The target is a bacterial DUF2442 domain-containing protein, with this sequence: MPKSVEYYLSKGFDSKMAEYFASGRKKILSVQPKHDFSLLLSFDNGEKRIFDMKPFLKKDTVFEQFSNFDDFKRVYIDSDHCVCWDKNPQIDSETNWNNKVDLSPDVCYVESLPVTGQ

Our starting binder is a nanobody, with this sequence: EVKLVESGGGLVQPGGSLRLSCAASGFTSSPNVAGWYRQTPGKQRDLVADIVGDDDTYYGDSVKGRFTISRDNTKNTVYLQMNSLKPEDTAVYYCAAIDFRGFYIRYWGQGTQVTVSS

Predicted structure:
Amino acid sequence: MPKSVEYYLSKGFDSKMAEYFASGRKKILSVQPKHDFSLLLSFDNGEKRIFDMKPFLKKDTVFEQFSNFDDFKRVYIDSDHCVCWDKNPQIDSETNWNNKVDLSPDVCYVESLPVTGQ
Amino acid sequence: EVKLVESGGGLVQPGGSLRLSCAASGFTSSPNVAGWYRQTPGKQRDLVADIVGDDDTYYGDSVKGRFTISRDNTKNTVYLQMNSLKPEDTAVYYCAAIDFRGFYIRYWGQGTQVTVSS
Repeated sequence: MPKSVEYYLSKGFDSKMAEYFASGRKKILSVQPKHDFSLLLSFDNGEKRIFDMKPFLKKDTVFEQFSNFDDFKRVYIDSDHCVCWDKNPQIDSETNWNNKVDLSPDVCYVESLPVTGQ
Repeated sequence: EVKLVESGGGLVQPGGSLRLSCAASGFTSSPNVAGWYRQTPGKQRDLVADIVGDDDTYYGDSVKGRFTISRDNTKNTVYLQMNSLKPEDTAVYYCAAIDFRGFYIRYWGQGTQVTVSS
């Protein structure tokens, strides 16, 4: 059950994360990659949101290799409702999970913007 | 360098108990979200439990009532108490944590084997 905003603030979350957790955690149902390196996300609460991946695709991040669209477009949602990519598309991430790079639904929700007319 | 180290796995008879530990280092502060996942060979990785802050917990349906996640921030350690173990609980158990101040990457341990067999 969600706690209060004050609870999460006391645990070191900033205000936007505290408000998110207090409102209840969300799960991602689907993802659509866009040519501007944003992701159109559908959440289990019925919302659609745009998540801008460009800040995450910068040098020295685990996401850097997906800064070209051919790799970026291979994004998927896994059974944990996370946004995922496979480092090597020829390796089965189901048995070699070190091959998977992911973002949690919590991060994706908080750092995204609502789609107009949702 | 962020590092997660699991311990406490092993062989146990059905109905038995084990306690897993996950020691975290290299984070600027305790991870804001930490959890346990498990993977049976040939199957997808499943969320077992996670904890937000100190005691905001979530459990997968198959372990609810039998497993308890907890943390000790003074030791920067996350625990999974597993009671009433069943053969279906046999898996490699992985600790995971997100530092919401550092690119929102989910960090993974190397895993610890839990085997429940007669």

Every structure and every verdict on binding here is a computed prediction, not a measurement.

We begin with S30I, in the binder's CDR1, numbering straight along each chain. Relative to the running best, for now the starting design, it probably binds the same. Neither serine nor isoleucine keeps a steady hold on the target here, so the added hydrophobic bulk seems to find no partner. Some framework contacts with target Ser79 and Asp80 fade at no apparent cost, and we keep the starting design.

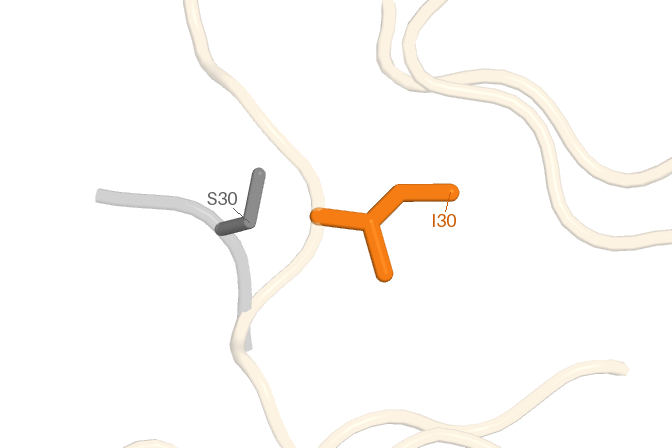
S30I, with no target residue near enough to draw; in these close-ups the old side chain is gray, the new one orange and any target residues blue. Here and below, any dashes link polar atoms that lie close in one sampled model; only those that persist from model to model count as bonds in the text.

With P31G+V52I, in CDR1 and CDR2, the predicted association with the target seems to hold. Binder Pro31 has no steady contact, whereas glycine forms a backbone-to-backbone hydrogen bond with target Lys11. Binder Val52 sits against the target's aromatic Tyr8, Phe13 and Phe21, and isoleucine keeps that patch while also reaching Arg25. The new contacts bring no clear advantage, so we carry neither replacement forward.

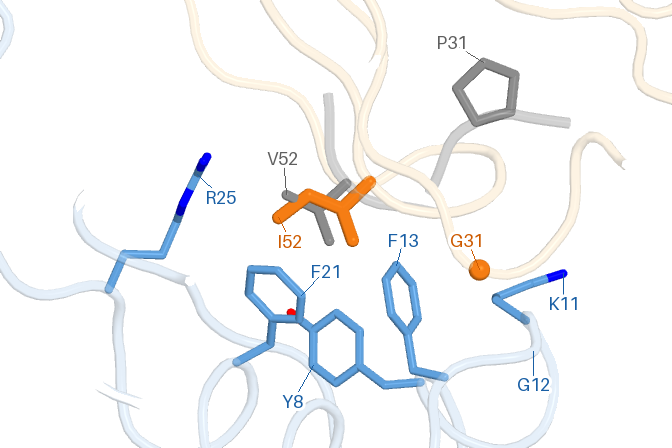
P31G+V52I, with target Tyr8, Lys11, Gly12, Phe13, Phe21 and Arg25.

D99S+R106Y, in CDR3, is predicted to leave binding unchanged. Binder position 99 has no lasting contact either way. Binder Arg106 forms a salt bridge with target Asp102, which tyrosine gives up while lying against Asp102 and Ser104. Perhaps packing makes up for the lost charge pair, though we cannot separate the two replacements. The running best stays.

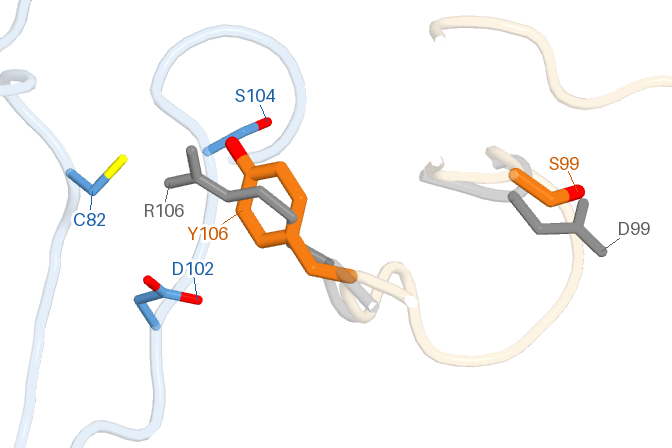
D99S+R106Y, with target Cys82, Asp102 and Ser104.

Predicted binding after D56W+I105K is weaker. In CDR2, binder Asp56 rests against target Lys3 and Tyr8 and hydrogen-bonds to that tyrosine, and tryptophan keeps none of this. In CDR3, binder Ile105 meets target Val62, which lysine only grazes. Either loss could matter, since one removes a polar fit and the other puts a charge where a hydrophobic contact was. We leave both behind.

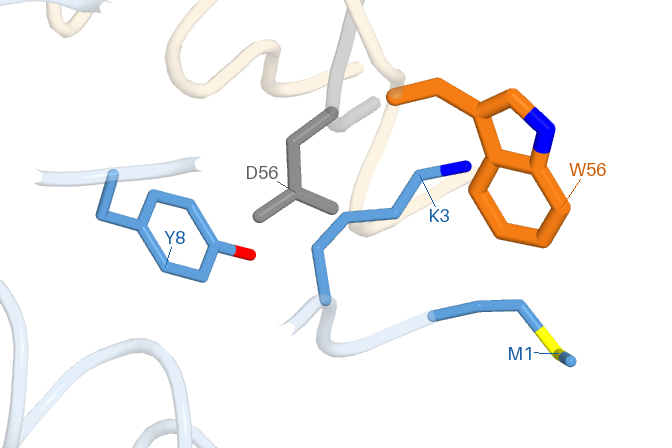
The D56W replacement, with target Met1, Lys3 and Tyr8.

The P31G replacement on its own is neutral for predicted affinity. Glycine again makes the backbone hydrogen bond to target Lys11, plausibly because it is more flexible than proline and has a free backbone NH. Meanwhile, binder Ile105 slips off target Val62. An added hydrogen bond need not be a net gain, and Pro31 stays.

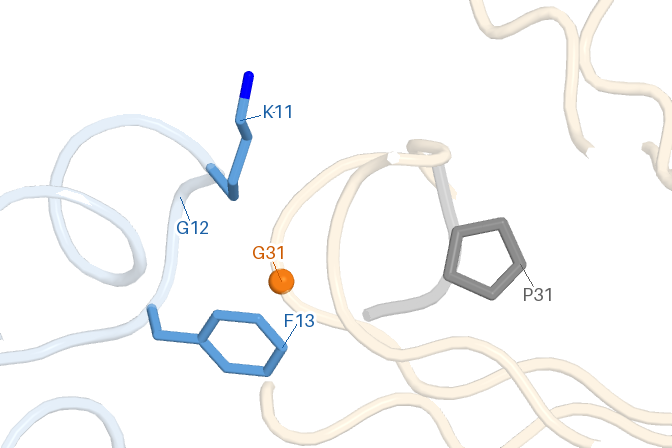
P31G, with the old binder laid onto the new pose, beside target Lys11, Gly12 and Phe13.

Next is the CDR2 variant D54W, whose modelled binding is weaker than that of the running best. Binder Asp54 forms a salt bridge with target Lys11, and its backbone hydrogen-bonds to target Tyr7. Tryptophan still leans on Lys11 but loses those polar links, and neighbouring binder Asp55 loses its salt bridge to target Lys3. A large ring appears to be a poor substitute for an acid beside these lysines, so we keep Asp54.

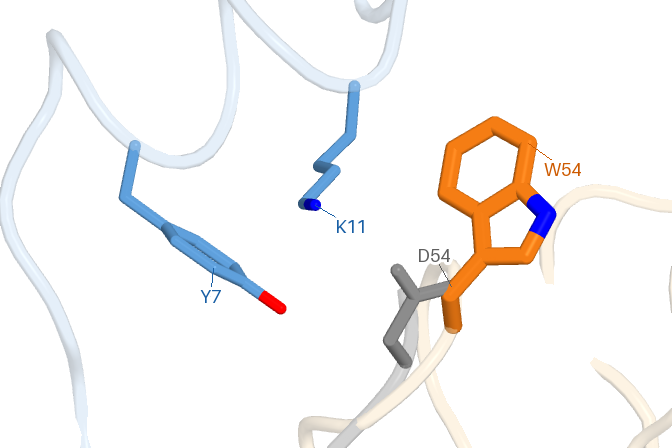
D54W, with target Tyr7 and Lys11.

Relative to the running best, F103Y in CDR3 probably binds the same. Binder Phe103 touches target Thr61, while tyrosine finds no steady partner, and binder Ile105 lets go of target Val62. That suggests the phenylalanine's contact contributes little. The variant is not adopted.

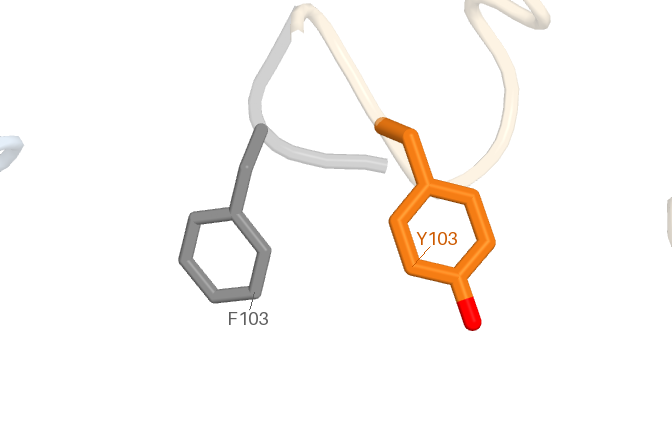
F103Y, with the old binder laid onto the new pose and no target residue near enough to draw.

With V33M, in CDR1, the computed association seems to hold. Binder Val33 only brushes target Phe13, Phe21 and Arg25, and the longer methionine settles against both phenylalanines. Elsewhere, the backbone of binder Leu47 loses its hydrogen bond to target Asp80. Methionine generally suits aromatic neighbours, but gain and loss may cancel here, and we retain valine.

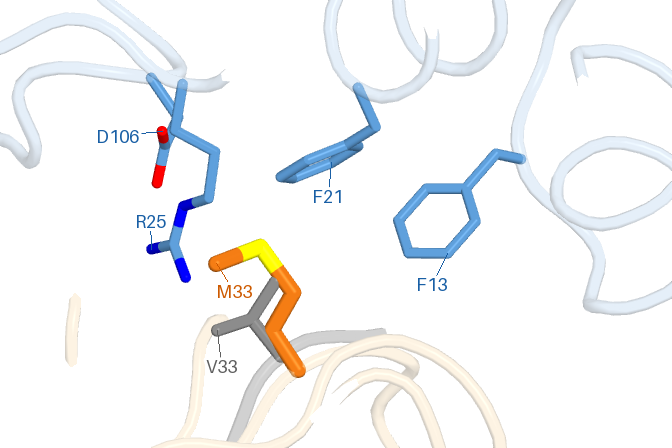
V33M, with target Phe13, Phe21, Arg25 and Asp106.

D50W+V52M, both in CDR2, is predicted to weaken binding sharply. In the running best, binder Asp50 makes a salt bridge with target Arg25, and binder Val52 fits the aromatic patch beside it. The variant has no reliable placement on the target, so we cannot describe its contacts. Lost charge and added bulk are both plausible causes, and we discard the pair.

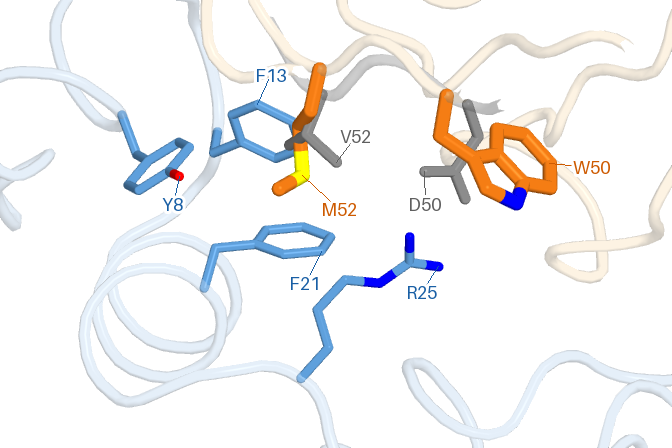
D50W+V52M, with target Tyr8, Phe13, Phe21 and Arg25.

Predicted binding after D50K is much weaker. This puts a positive charge where binder Asp50 pairs with target Arg25, and again no trustworthy complex emerges. Repulsion may contribute, but what this variant shares with the tryptophan one is loss of the acid. We can infer that the salt bridge matters, and Asp50 stays.

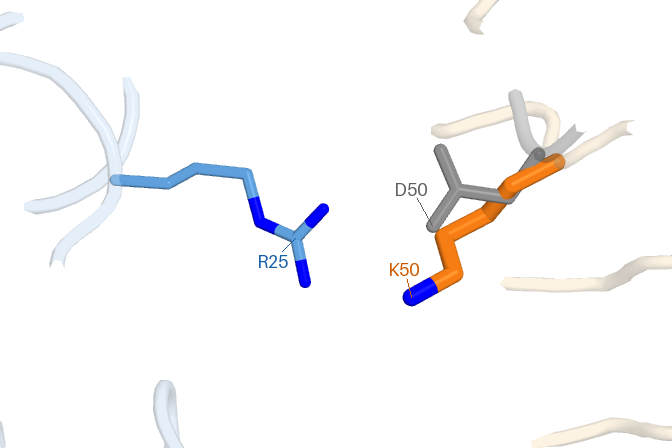
D50K, with target Arg25.

The N32D replacement, in CDR1, is neutral for expected affinity. Asparagine and aspartate are nearly the same shape, and both lie against target Phe13. The new charge forms no salt bridge, which may be why it adds nothing. A few contacts shift elsewhere, and the running best is unchanged.

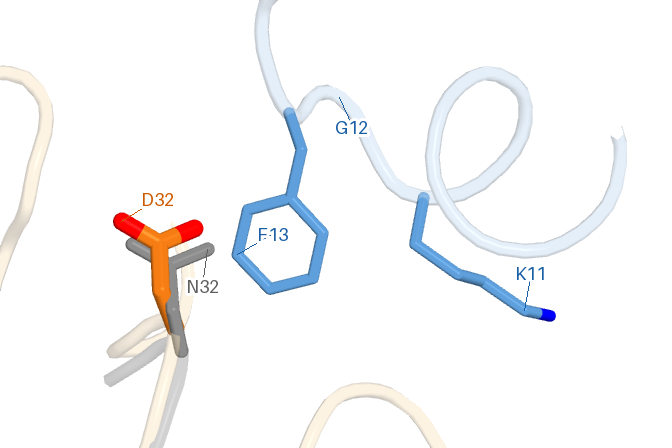
N32D, with target Lys11, Gly12 and Phe13.

Now consider D55F, in CDR2, whose modelled binding is far weaker than that of the running best. Binder Asp55 pairs with the charge of target Lys3 and hydrogen-bonds to target Tyr7 through both backbone and side chain. A phenyl ring offers neither charge nor hydrogen bonding, which is a likely explanation, although the variant's pose is too uncertain to inspect. We keep the aspartate.

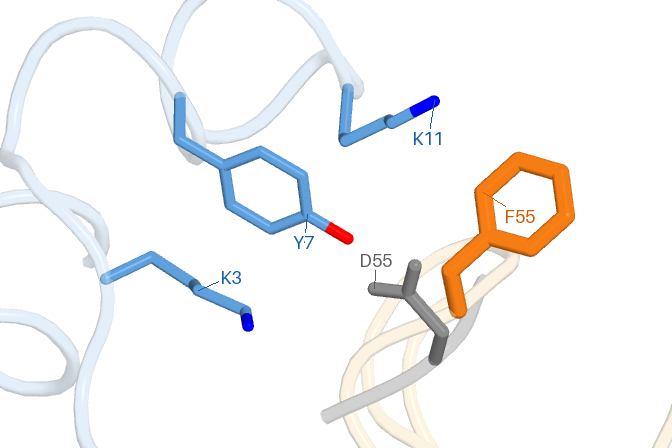
D55F, with target Lys3, Tyr7 and Lys11.

Relative to the running best, G102E+F103S in CDR3 probably binds far better. Yet neither new residue has a steady target contact, and binder Phe103's contact with target Thr61 is gone, as is binder Ile105's with target Val62. The gains lie elsewhere: binder Gln39 hydrogen-bonds to the backbone of target Ser93, the backbone of binder Val52 bonds to target Tyr7, and binder Tyr58 meets target Arg25.

The local contacts do not explain so large a change. A more polar loop might let the whole nanobody sit differently, but that is conjecture, and neither replacement can claim the credit alone. Both go forward in the new running best.

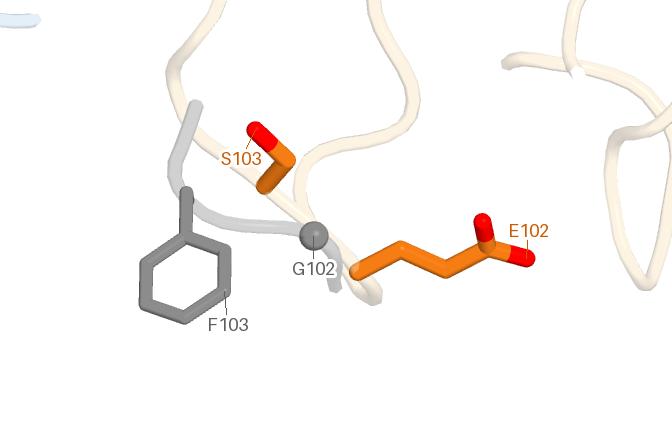
G102E+F103S, with the old binder laid onto the new pose and no target residue near enough to draw.

With P31G on this new background, the predicted association seems to hold. Glycine makes the familiar backbone bond to target Lys11, which proline lacks. Binder Val33 gains target Phe21 as binder Asn32 loses target Phe13, and framework Gln44 trades hydrogen bonding with target Ser79 for target Lys100. It looks like an even exchange, so proline remains.

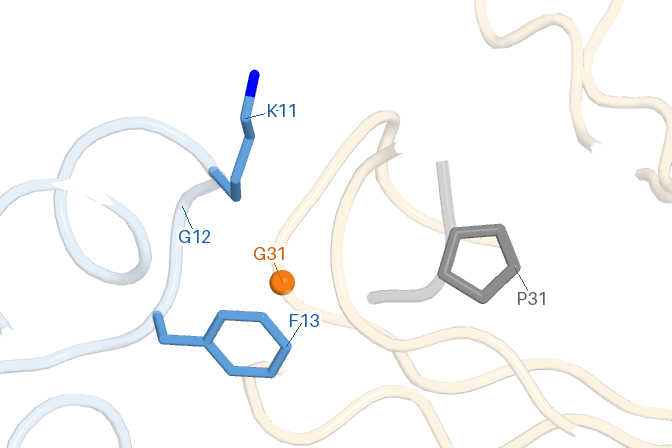
P31G near target Lys11, Gly12 and Phe13, with the old binder overlaid on the new pose.

Y104L, in CDR3, is predicted to strengthen binding. Binder Tyr104 nestles against target Phe56, Val107 and Glu111, and hydrogen-bonds to that glutamate. Leucine gives up the bond but keeps the same neighbours, and binder Ile105 regains target Val62. A smaller aliphatic side chain may fit this largely hydrophobic spot better and let the adjacent residue settle in. Leu104 joins Glu102 and Ser103 in the running best.

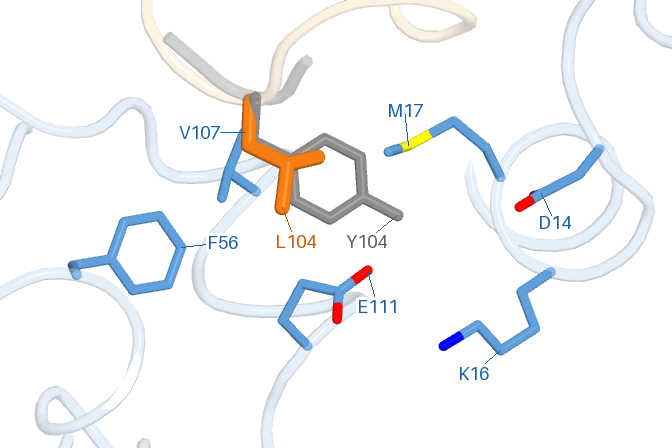
Y104L, with target residues including Met17, Phe56, Val107 and Glu111.

Computed binding after D56L is much weaker. In place of this CDR2 aspartate, leucine still touches target Tyr8, but loses the hydrogen bond to it and the contact with target Lys3. Framework backbone bonds to target Ser79 and Asp80 go too, as they do with D56W+I105K. Both hydrophobic replacements thus point to a need for a small polar group here, and we keep Asp56.

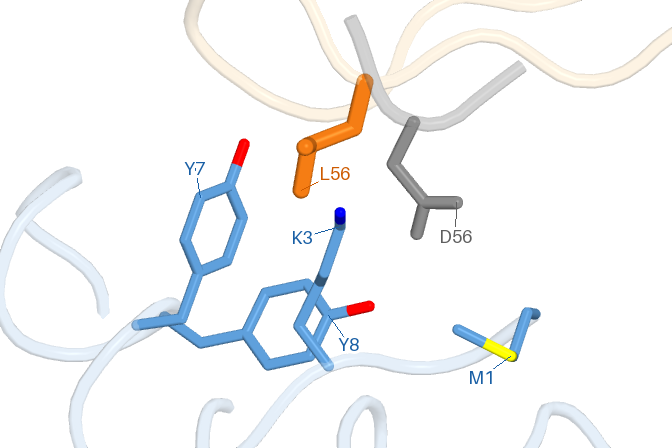
D56L, with target Met1, Lys3, Tyr7 and Tyr8.

The N32M replacement, in CDR1, is neutral for predicted affinity. In the running best, binder Asn32 touches target Phe13 and hydrogen-bonds to the backbone of target Lys11. Methionine drops that bond and lies along target Gly12 and Phe13. Taken with N32D, this suggests a tolerant position, and the running best stands.

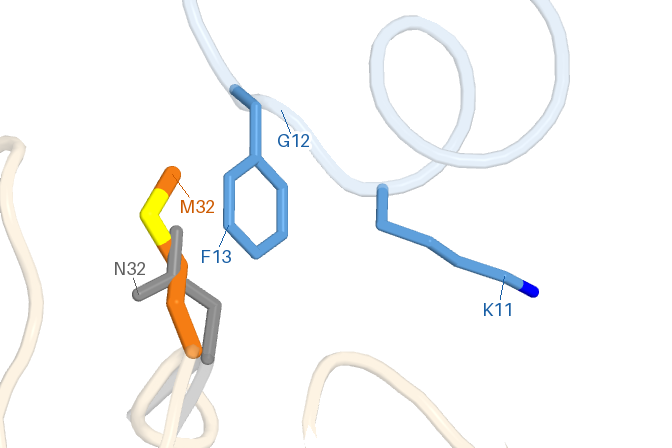
N32M, with target Lys11, Gly12 and Phe13.

The best design overall is therefore G102E+F103S+Y104L, predicted to bind far better than the start, with this sequence: EVKLVESGGGLVQPGGSLRLSCAASGFTSSPNVAGWYRQTPGKQRDLVADIVGDDDTYYGDSVKGRFTISRDNTKNTVYLQMNSLKPEDTAVYYCAAIDFRESLIRYWGQGTQVTVSS

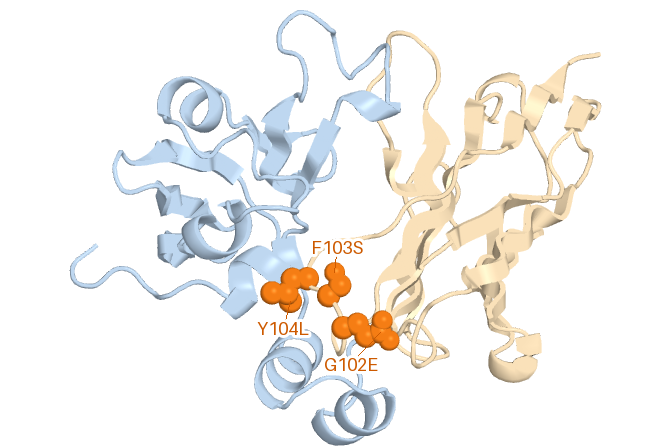
The whole final complex, with the target pale blue, the binder pale orange and the side chains that differ from the start as orange spheres.

So what does this target want from a binder? The predictions favor short acidic side chains in CDR2. Binder Asp50, Asp54 and Asp55 pair with target Arg25, Lys11 and Lys3 respectively, and binder Asp56 hydrogen-bonds to target Tyr8. Among these acids, a modest hydrophobic residue, binder Val52, covers target Tyr8, Phe13 and Phe21.

In CDR3, they favor the polar pair Glu102 and Ser103, which has no steady target contact, and leucine over tyrosine at 104, against target Phe56 and Val107. Binder Phe100 and Ile105 extend that hydrophobic contact, and binder Arg106 pairs with target Asp102. The framework takes part too, with binder Arg45 meeting target Asp78, Asp80 and Asp102, and binder Gln39, Tyr94 and Trp108 lying against target Trp97, though no variant tests those framework positions.

The CDR1 replacements tried make little predicted difference, even when they add contacts. What the predictions warn against is trading the CDR2 acids for bulky hydrophobic residues, or placing a positive charge opposite target Arg25.